Interviewer: The target is HigA family addiction module antidote protein, or possibly one domain of it: MTTIQGVDPKMIANNLEPAFPTHPGVILKEEIEYRGISQCKLAEQMGIAYSALNEILNGRRPLTEKTALLFEAALGVEVEPLLSLQTRFNIRKMREDVLFQERLNSIRVVYHVNK

The starting design is a 68-residue minibinder: SPEDLRERLRFLLQLAIAIHDGAPPAEILRILQSMYAFAKKTGDEHLIRFAEEQAKEHGFEVEELDAN

Co-folded model of the target and the binder:
């Protein structure tokens, strides 16, 4: 009798199948739902458009330094972890952009340093 | 409390970053153990269930969350 040892790798991969990092907005969305805060009230308190907040919370708009500070003021969340996760999300998205990767592959690595 | 809500978010973000970075299983387990202990101390049943689900997704037994 096993508890988890025989878990199908496909099932595990399905939970992790998007190798894409979680957008920080998704975490914030679940947190405001947990706290019972409406998106409309939060946007009003942050002084930003409801549509901008909604796009951030659904991972469609990047979280910037300005909005991270607004989230800190409104929710008490630490700014640096939010921005760190956003940066990881952005880089992963760029690495999946075929045209951008082709451009990167054509760049010659610079190994010279002035003596 | 406000401190508890801040700490809850800190654990969630810490876990997300560690998963993205491909942290070794031992690091993931340590984060989950700390999260689980915090969730139990604060009576946060949603976070208890979340930590248990995350442990299972990463191949740990629920009992390992409460190790020692």
């Amino acid at each position: 009798m096993t508890t988890i040892q025989g878990v199908d790798p496909k099932m595990i991969a399905n939970n992790l199948e998007p190798a894409f990092p979680t957008h920080p907005g998704v975490i914030l969305k679940e947190e405001i739902e947990y706290r019972g805060i409406s998106q409309c009230k939060l946007a009003e308190q942050m002084g930003i458009a409801y549509s901008a907040l909604n796009e951030i919370l659904n991972g469609r708009r990047p979280l910037t330094e300005k909005t991270a500070l607004l989230f800190e003021a409104a929710l008490g969340v630490e700014v640096e972890p939010l921005l760190s996760l956003q940066t990881r999300f952005n880089i992963r998205k760029m690495r999946e952009d075929v045209l951008f990767q082709e451009r990167l592959n054509s760049i010659r690595v610079v190994y010279h340093v002035n003596k | 409390s406000p401190e508890d809500l801040r700490e809850r978010l800190r654990f969630l973000l810490q876990l997300a970053i560690a998963i993205h970075d491909g942290a070794p299983p031992a690091e993931i387990l340590r984060i989950l153990q700390s999260m689980y202990a915090f969730a139990k101390k604060t009576g946060d049943e949603h976070l208890i269930r979340f930590a248990e689900e995350q442990a299972k997704e990463h191949g740990f037994e629920v009992e390992e969350l409460d190790a020692n």

Where do they meet?

Designer: Mostly along the binder's first helix. Its L9, L13, A16 and I17 cover a nonpolar patch formed by target I27, V77, P81, L82 and L85. At either end, binder R8 and D21 form salt bridges with target E31 and R88, while binder D44 and H46 meet target Y34. All structures and binding outcomes here are computed, not measured. Each variant is compared with the parent, the best design so far.

Interviewer: What happens with L13F+A16L+D21E?

Designer: The modelled interaction gets weaker. F13 and L16 touch more of the target, and E21 keeps the salt bridge to target R88. But the binder shifts, and its I17 loses target P81 and L85, so the added bulk may displace existing packing.

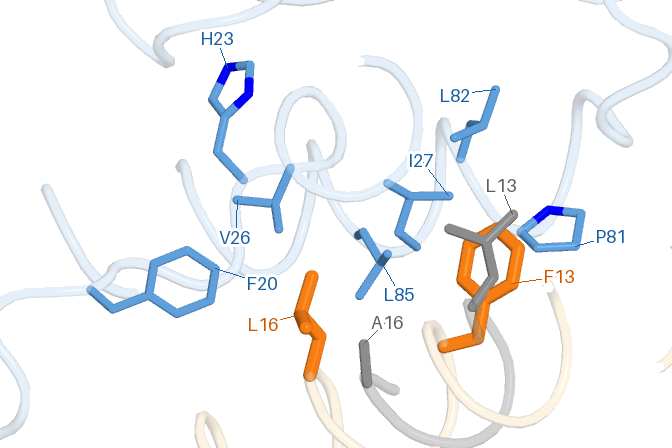
L13F and A16L near target I27, P81 and L85, with old side chains gray, new ones orange and target residues blue. In every panel, a dashed line is a polar contact in that particular model; only those that persist from model to model count as bonds in the text.

Interviewer: And R8I+L9Q+D44A?

Designer: A large predicted loss, with no reliable placement of the binder. Isoleucine cannot form R8's salt bridge to target E31, alanine lacks D44's hydrogen-bonding side chain, and glutamine puts a polar group where leucine meets target V77. Any could contribute.

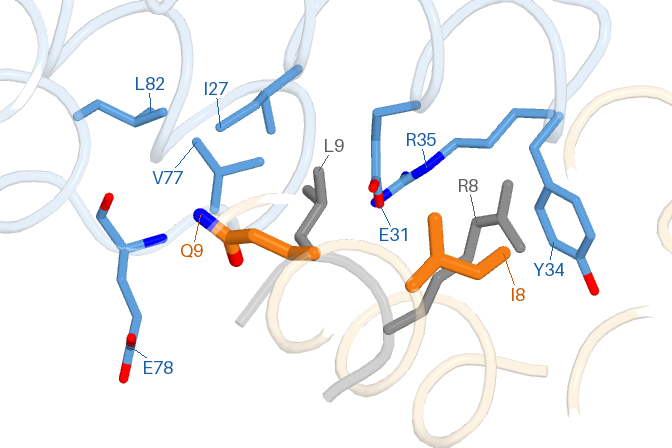
L9Q and R8I with target E31, Y34 and V77.

Interviewer: What about H20M alone?

Designer: It is predicted to bind more tightly and becomes the parent. Histidine touches target P21 and R88, whereas methionine lies against T22, R88, F89 and R92. Binder L15 and A16 also reach target F20. A nonpolar side chain probably suits the phenyl ring and the hydrocarbon stems of those arginines.

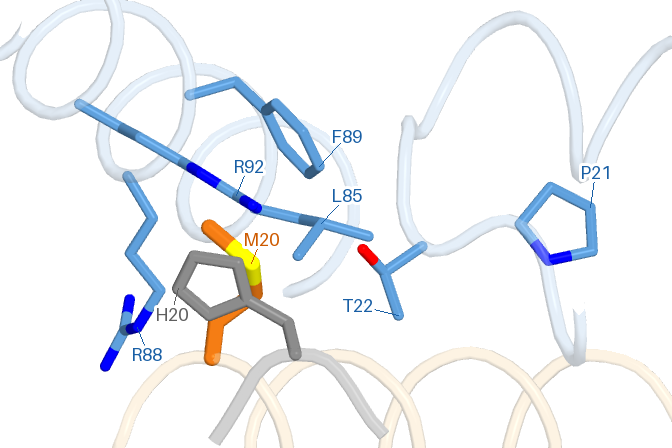
H20M among target T22, R88, F89 and R92.

Interviewer: How does R10K+I17W+E53T fare?

Designer: It is predicted to bind far worse, and its position is uncertain. In the parent, R10 touches target E78, I17 rests on target P81 and L85, and E53 has no stable contact. Tryptophan may be too large there, though it isn't tested alone.

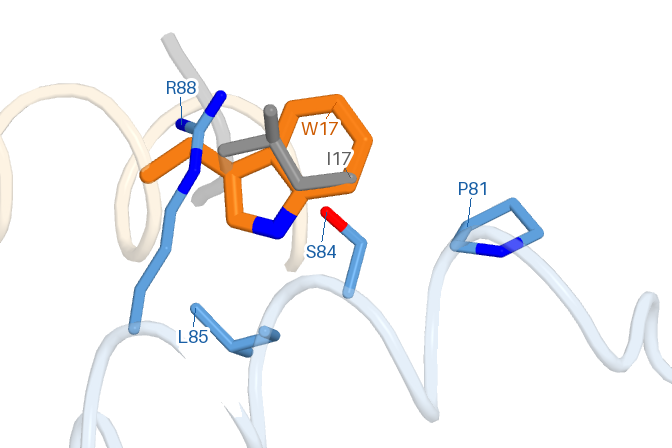
I17W beside target P81, L85 and R88.

Interviewer: What does L12I+A16G+H46Q do?

Designer: It brings a predicted gain, and all three carry forward. Binder position 12 still touches target F20, and 46 still touches target Y34. Glycine only grazes target F20 and L85, where alanine rests against both and T22. These contacts don't explain the improvement.

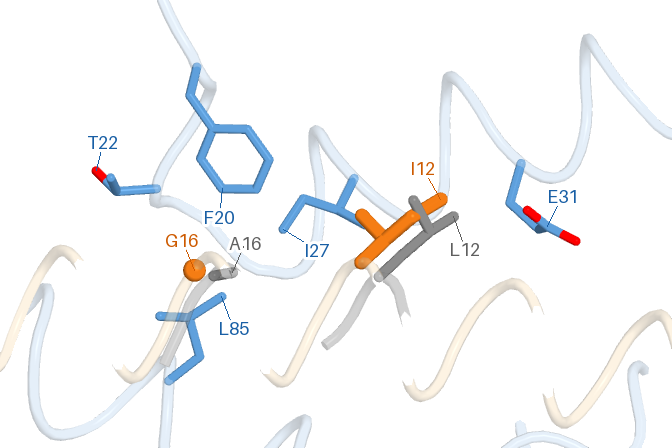
A16G and L12I with target F20, T22, I27 and L85.

Interviewer: And R6H+M20R+Q46K?

Designer: The modelled interaction gets much weaker, with no dependable arrangement of the pair. Arginine at binder position 20 would face target R88 and R92, so repulsion is plausible. Replacing R6, which hydrogen-bonds to the target's G76 backbone, or Q46, beside target Y34, could also matter.

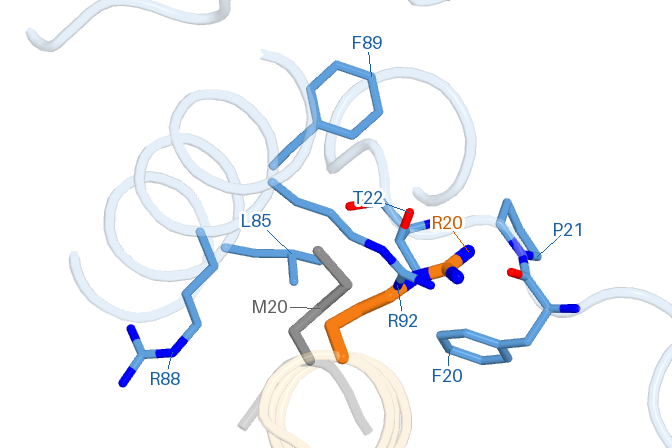
M20R, laid onto the parent's pose, near target R88, F89 and R92.

Interviewer: What about K56R?

Designer: Predicted binding is essentially unchanged, so the parent stays. Neither side chain keeps steady contact with the target from the binder's third helix, and the charge is preserved.

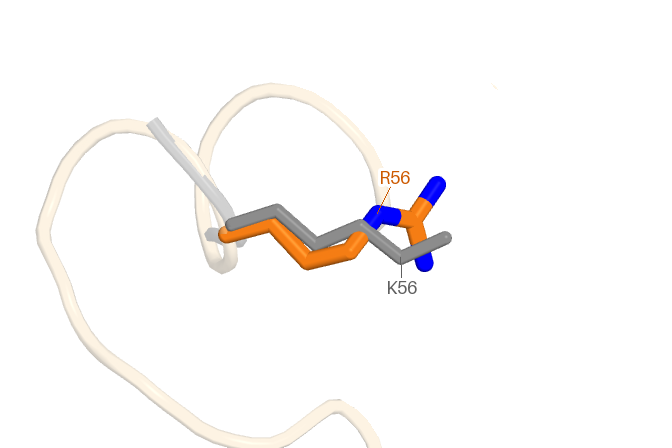
K56R, with no target residue close enough to draw.

Interviewer: How about R6H+L9V+D44T?

Designer: That gives a large predicted loss. H6 touches target G76 but loses the backbone hydrogen bond and the contact with E78. T44 only brushes target Y34, losing another hydrogen bond. V9 keeps leucine's partners, so the missing polar links are a plausible cause, though the smaller side chain may contribute.

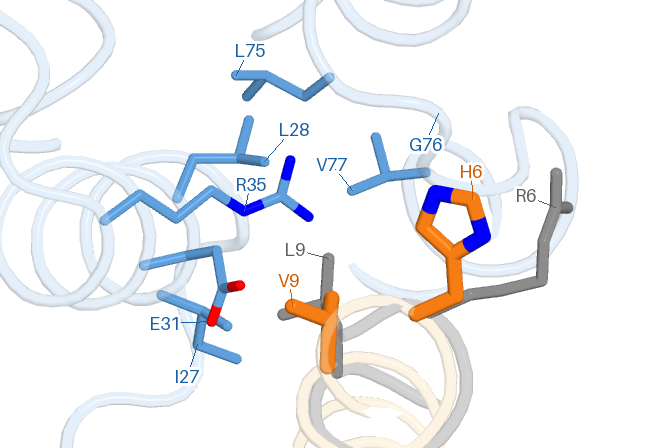
R6H and L9V near target E31, G76 and V77.

Interviewer: And L9F+L13I+D21F?

Designer: It is predicted to bind much more weakly. F9 adds target I27, L28 and L82, but I13 loses L82, and F21 cannot form a salt bridge with target R88. Binder R6's hydrogen bond goes too. Extra nonpolar contact apparently doesn't make up for these losses.

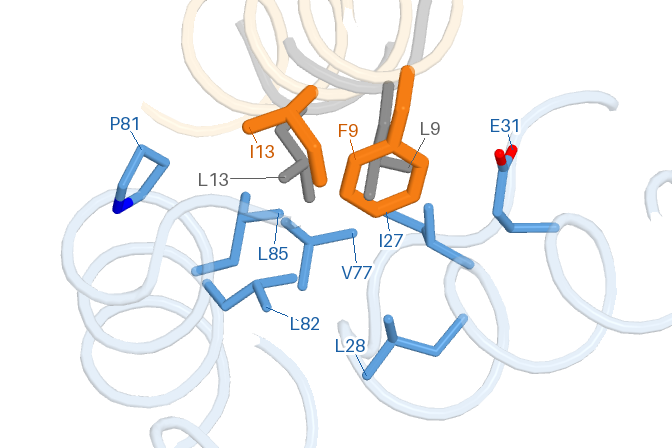
L9F and L13I with target I27, L28, V77 and L82.

Interviewer: What comes of L9R+M20D+Q54W?

Designer: Predicted binding is far worse. R9 forms salt bridges with target E31 and E78, but sits near the like-charged R35. The binder moves, and its R8 and R10 lose their own bridges to those glutamates, as if R9 competes for them. D20 keeps only target T22, and W54 loses glutamine's contact with target F20.

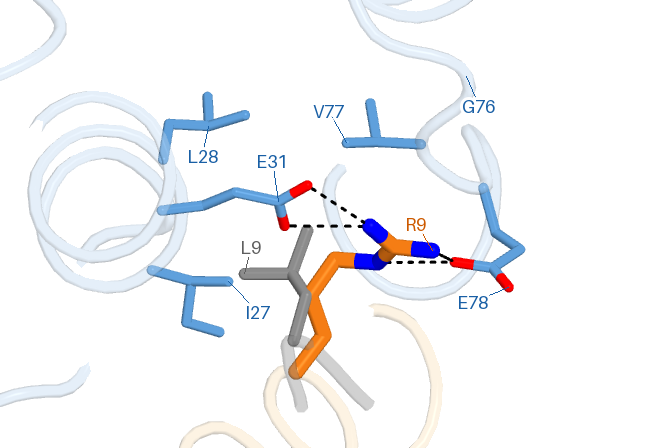
L9R among target I27, E31, V77 and E78.

Interviewer: And A67N?

Designer: The prediction hardly moves, and the parent is kept. This position in the binder's tail has no lasting target contact with either residue.

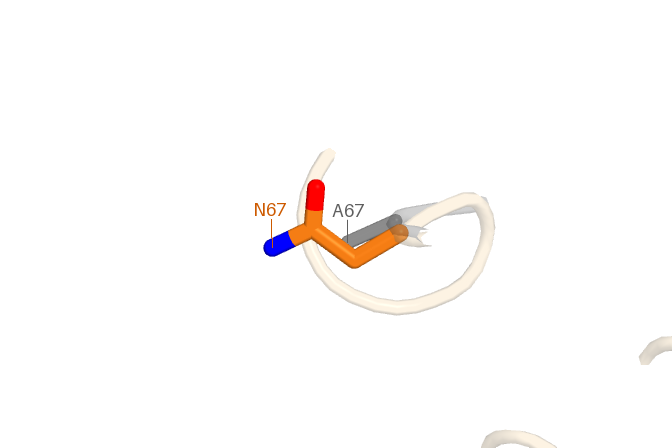
A67N, with no target residue within drawing range.

Interviewer: What does M20Q do?

Designer: The modelled interaction gets weaker. Glutamine keeps target T22 and hydrogen-bonds to R92, but the binder shifts, and its positions 17, 20 and 21 all stop packing against target R88. The two side chains are similar in length, so nonpolar character seems worth more here than a hydrogen bond.

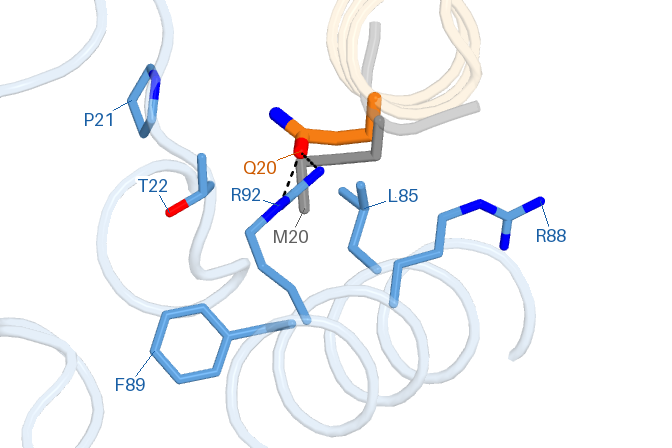
M20Q beside target T22, R88 and R92.

Interviewer: How does P2E+E45R+F50M turn out?

Designer: It is predicted to bind better and takes over as parent. Binder positions 2 and 45 have no steady target contact before or after, and M50 touches target F20 just as phenylalanine does. The contacts offer no explanation, and no single substitution can take the credit.

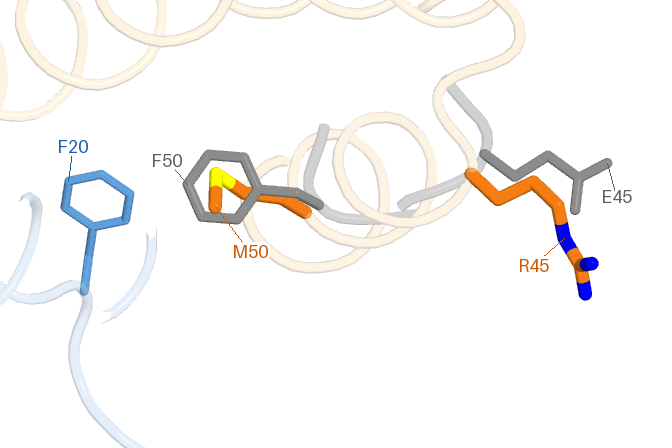
F50M and E45R, shown with target F20.

Interviewer: And L9Y+M20Q+M50Q?

Designer: The predicted loss is large, and the binder has no trustworthy placement. All three add polar groups at nonpolar contacts, facing target V77, F89 and F20 respectively. M20Q is already unfavorable alone, but the others' share is unknown.

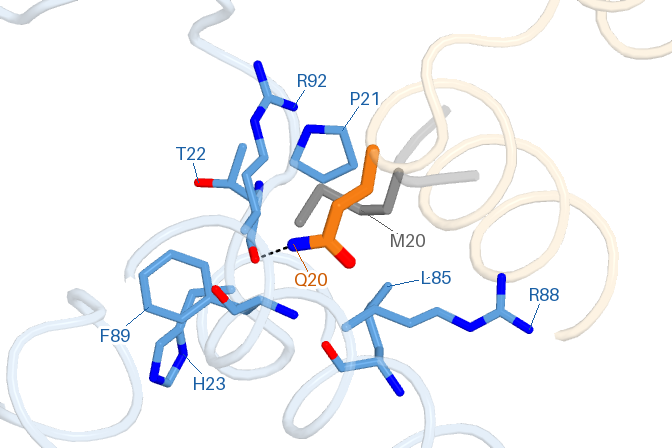
M20Q near target T22, R88, F89 and R92.

Interviewer: What about L13F+Q46H+Q54F?

Designer: This variant is predicted to bind worse. F13 adds target P24 and L85, and H46 stays on target Y34. Binder positions 15, 19 and 54 trade target F20 for P21. Binder I17 loses target P81, as in the earlier L13F variant, suggesting that the ring crowds its neighbor.

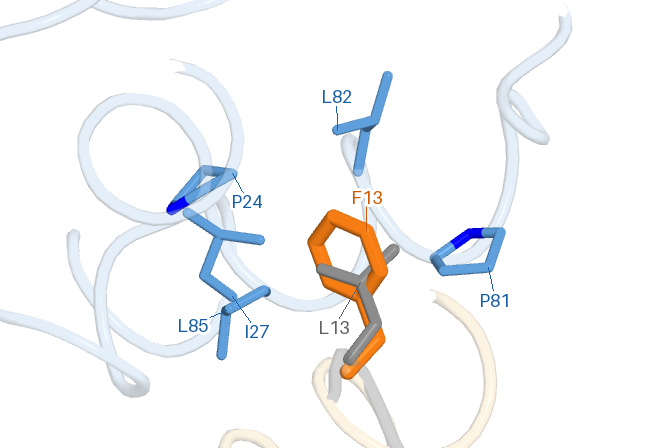
L13F with target P24, I27, P81, L82 and L85.

Interviewer: And I12L+I17V+E57Q?

Designer: Binding is predicted to weaken. L12 adds target F20 to its contact with I27, and Q57 hydrogen-bonds to the target's P18 backbone. However, the shorter V17 no longer reaches target P81, and binder R6 loses target E78. Those losses may outweigh the additions.

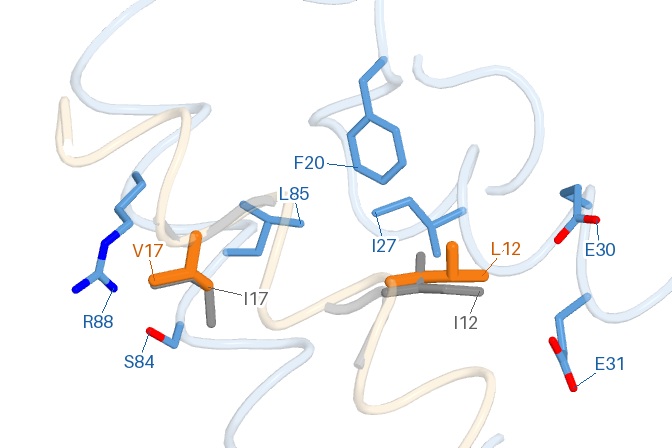
I17V and I12L with target F20, I27, L85 and R88.

Interviewer: What happens with M20V?

Designer: Predicted binding stays about level, so methionine remains. Valine keeps target T22, R88 and R92 but misses F89. Binder I19 gains target T22, while binder I17 loses P81. A smaller nonpolar residue seems adequate, and losing P81 is not always costly.

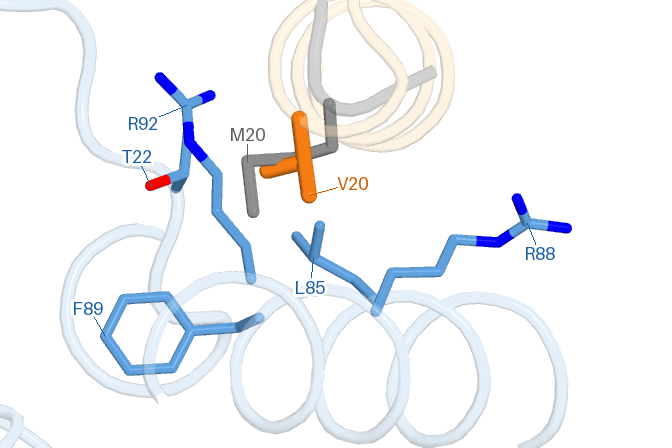
M20V among target T22, R88, F89 and R92.

Interviewer: Which design is best overall?

Designer: The one carrying P2E+L12I+A16G+H20M+E45R+H46Q+F50M, a large predicted gain over the start, with a confidently modelled interface: SEEDLRERLRFILQLGIAIMDGAPPAEILRILQSMYAFAKKTGDRQLIRMAEEQAKEHGFEVEELDAN

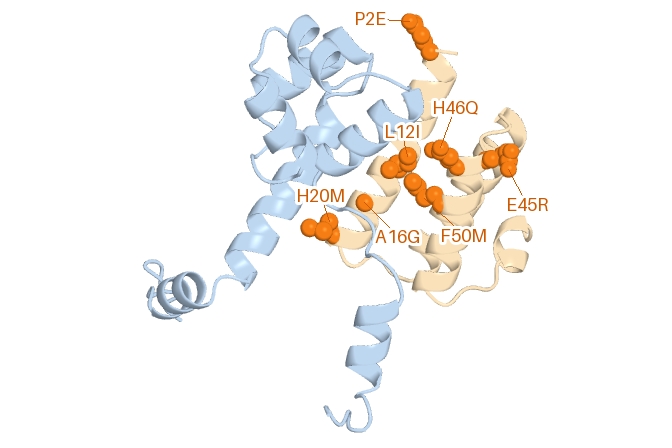
The final complex, with the target pale blue, the binder pale orange and side chains that differ from the start as orange spheres.

Interviewer: So what does this target want from a binder?

Designer: The predictions favor a helix with medium-sized aliphatic side chains on the target's nonpolar patch: binder L9 against V77, L13 against I27, P81 and L82, and I17 against P81, L85 and R88. The clearest evidence is at binder position 20, facing target T22, R88 and R92, where methionine beats histidine and glutamine, and valine does about as well.

Around that core, they favor keeping the binder's R8, R10 and D21 for salt bridges with target E31, E78 and R88, its R6 near E78, and its D44 for a hydrogen bond to Y34. Binder L15, I19, M50 and Q54 cover target F20.

They argue against aromatic rings at binder positions 9, 13 and 17, and polar or charged side chains at 9 and 20. Most of those warnings come from combined substitutions, so individual blame is uncertain. Still, several variants add contacts and are predicted to bind worse, so a new contact should not come at the expense of the packing and charge pairs already in place.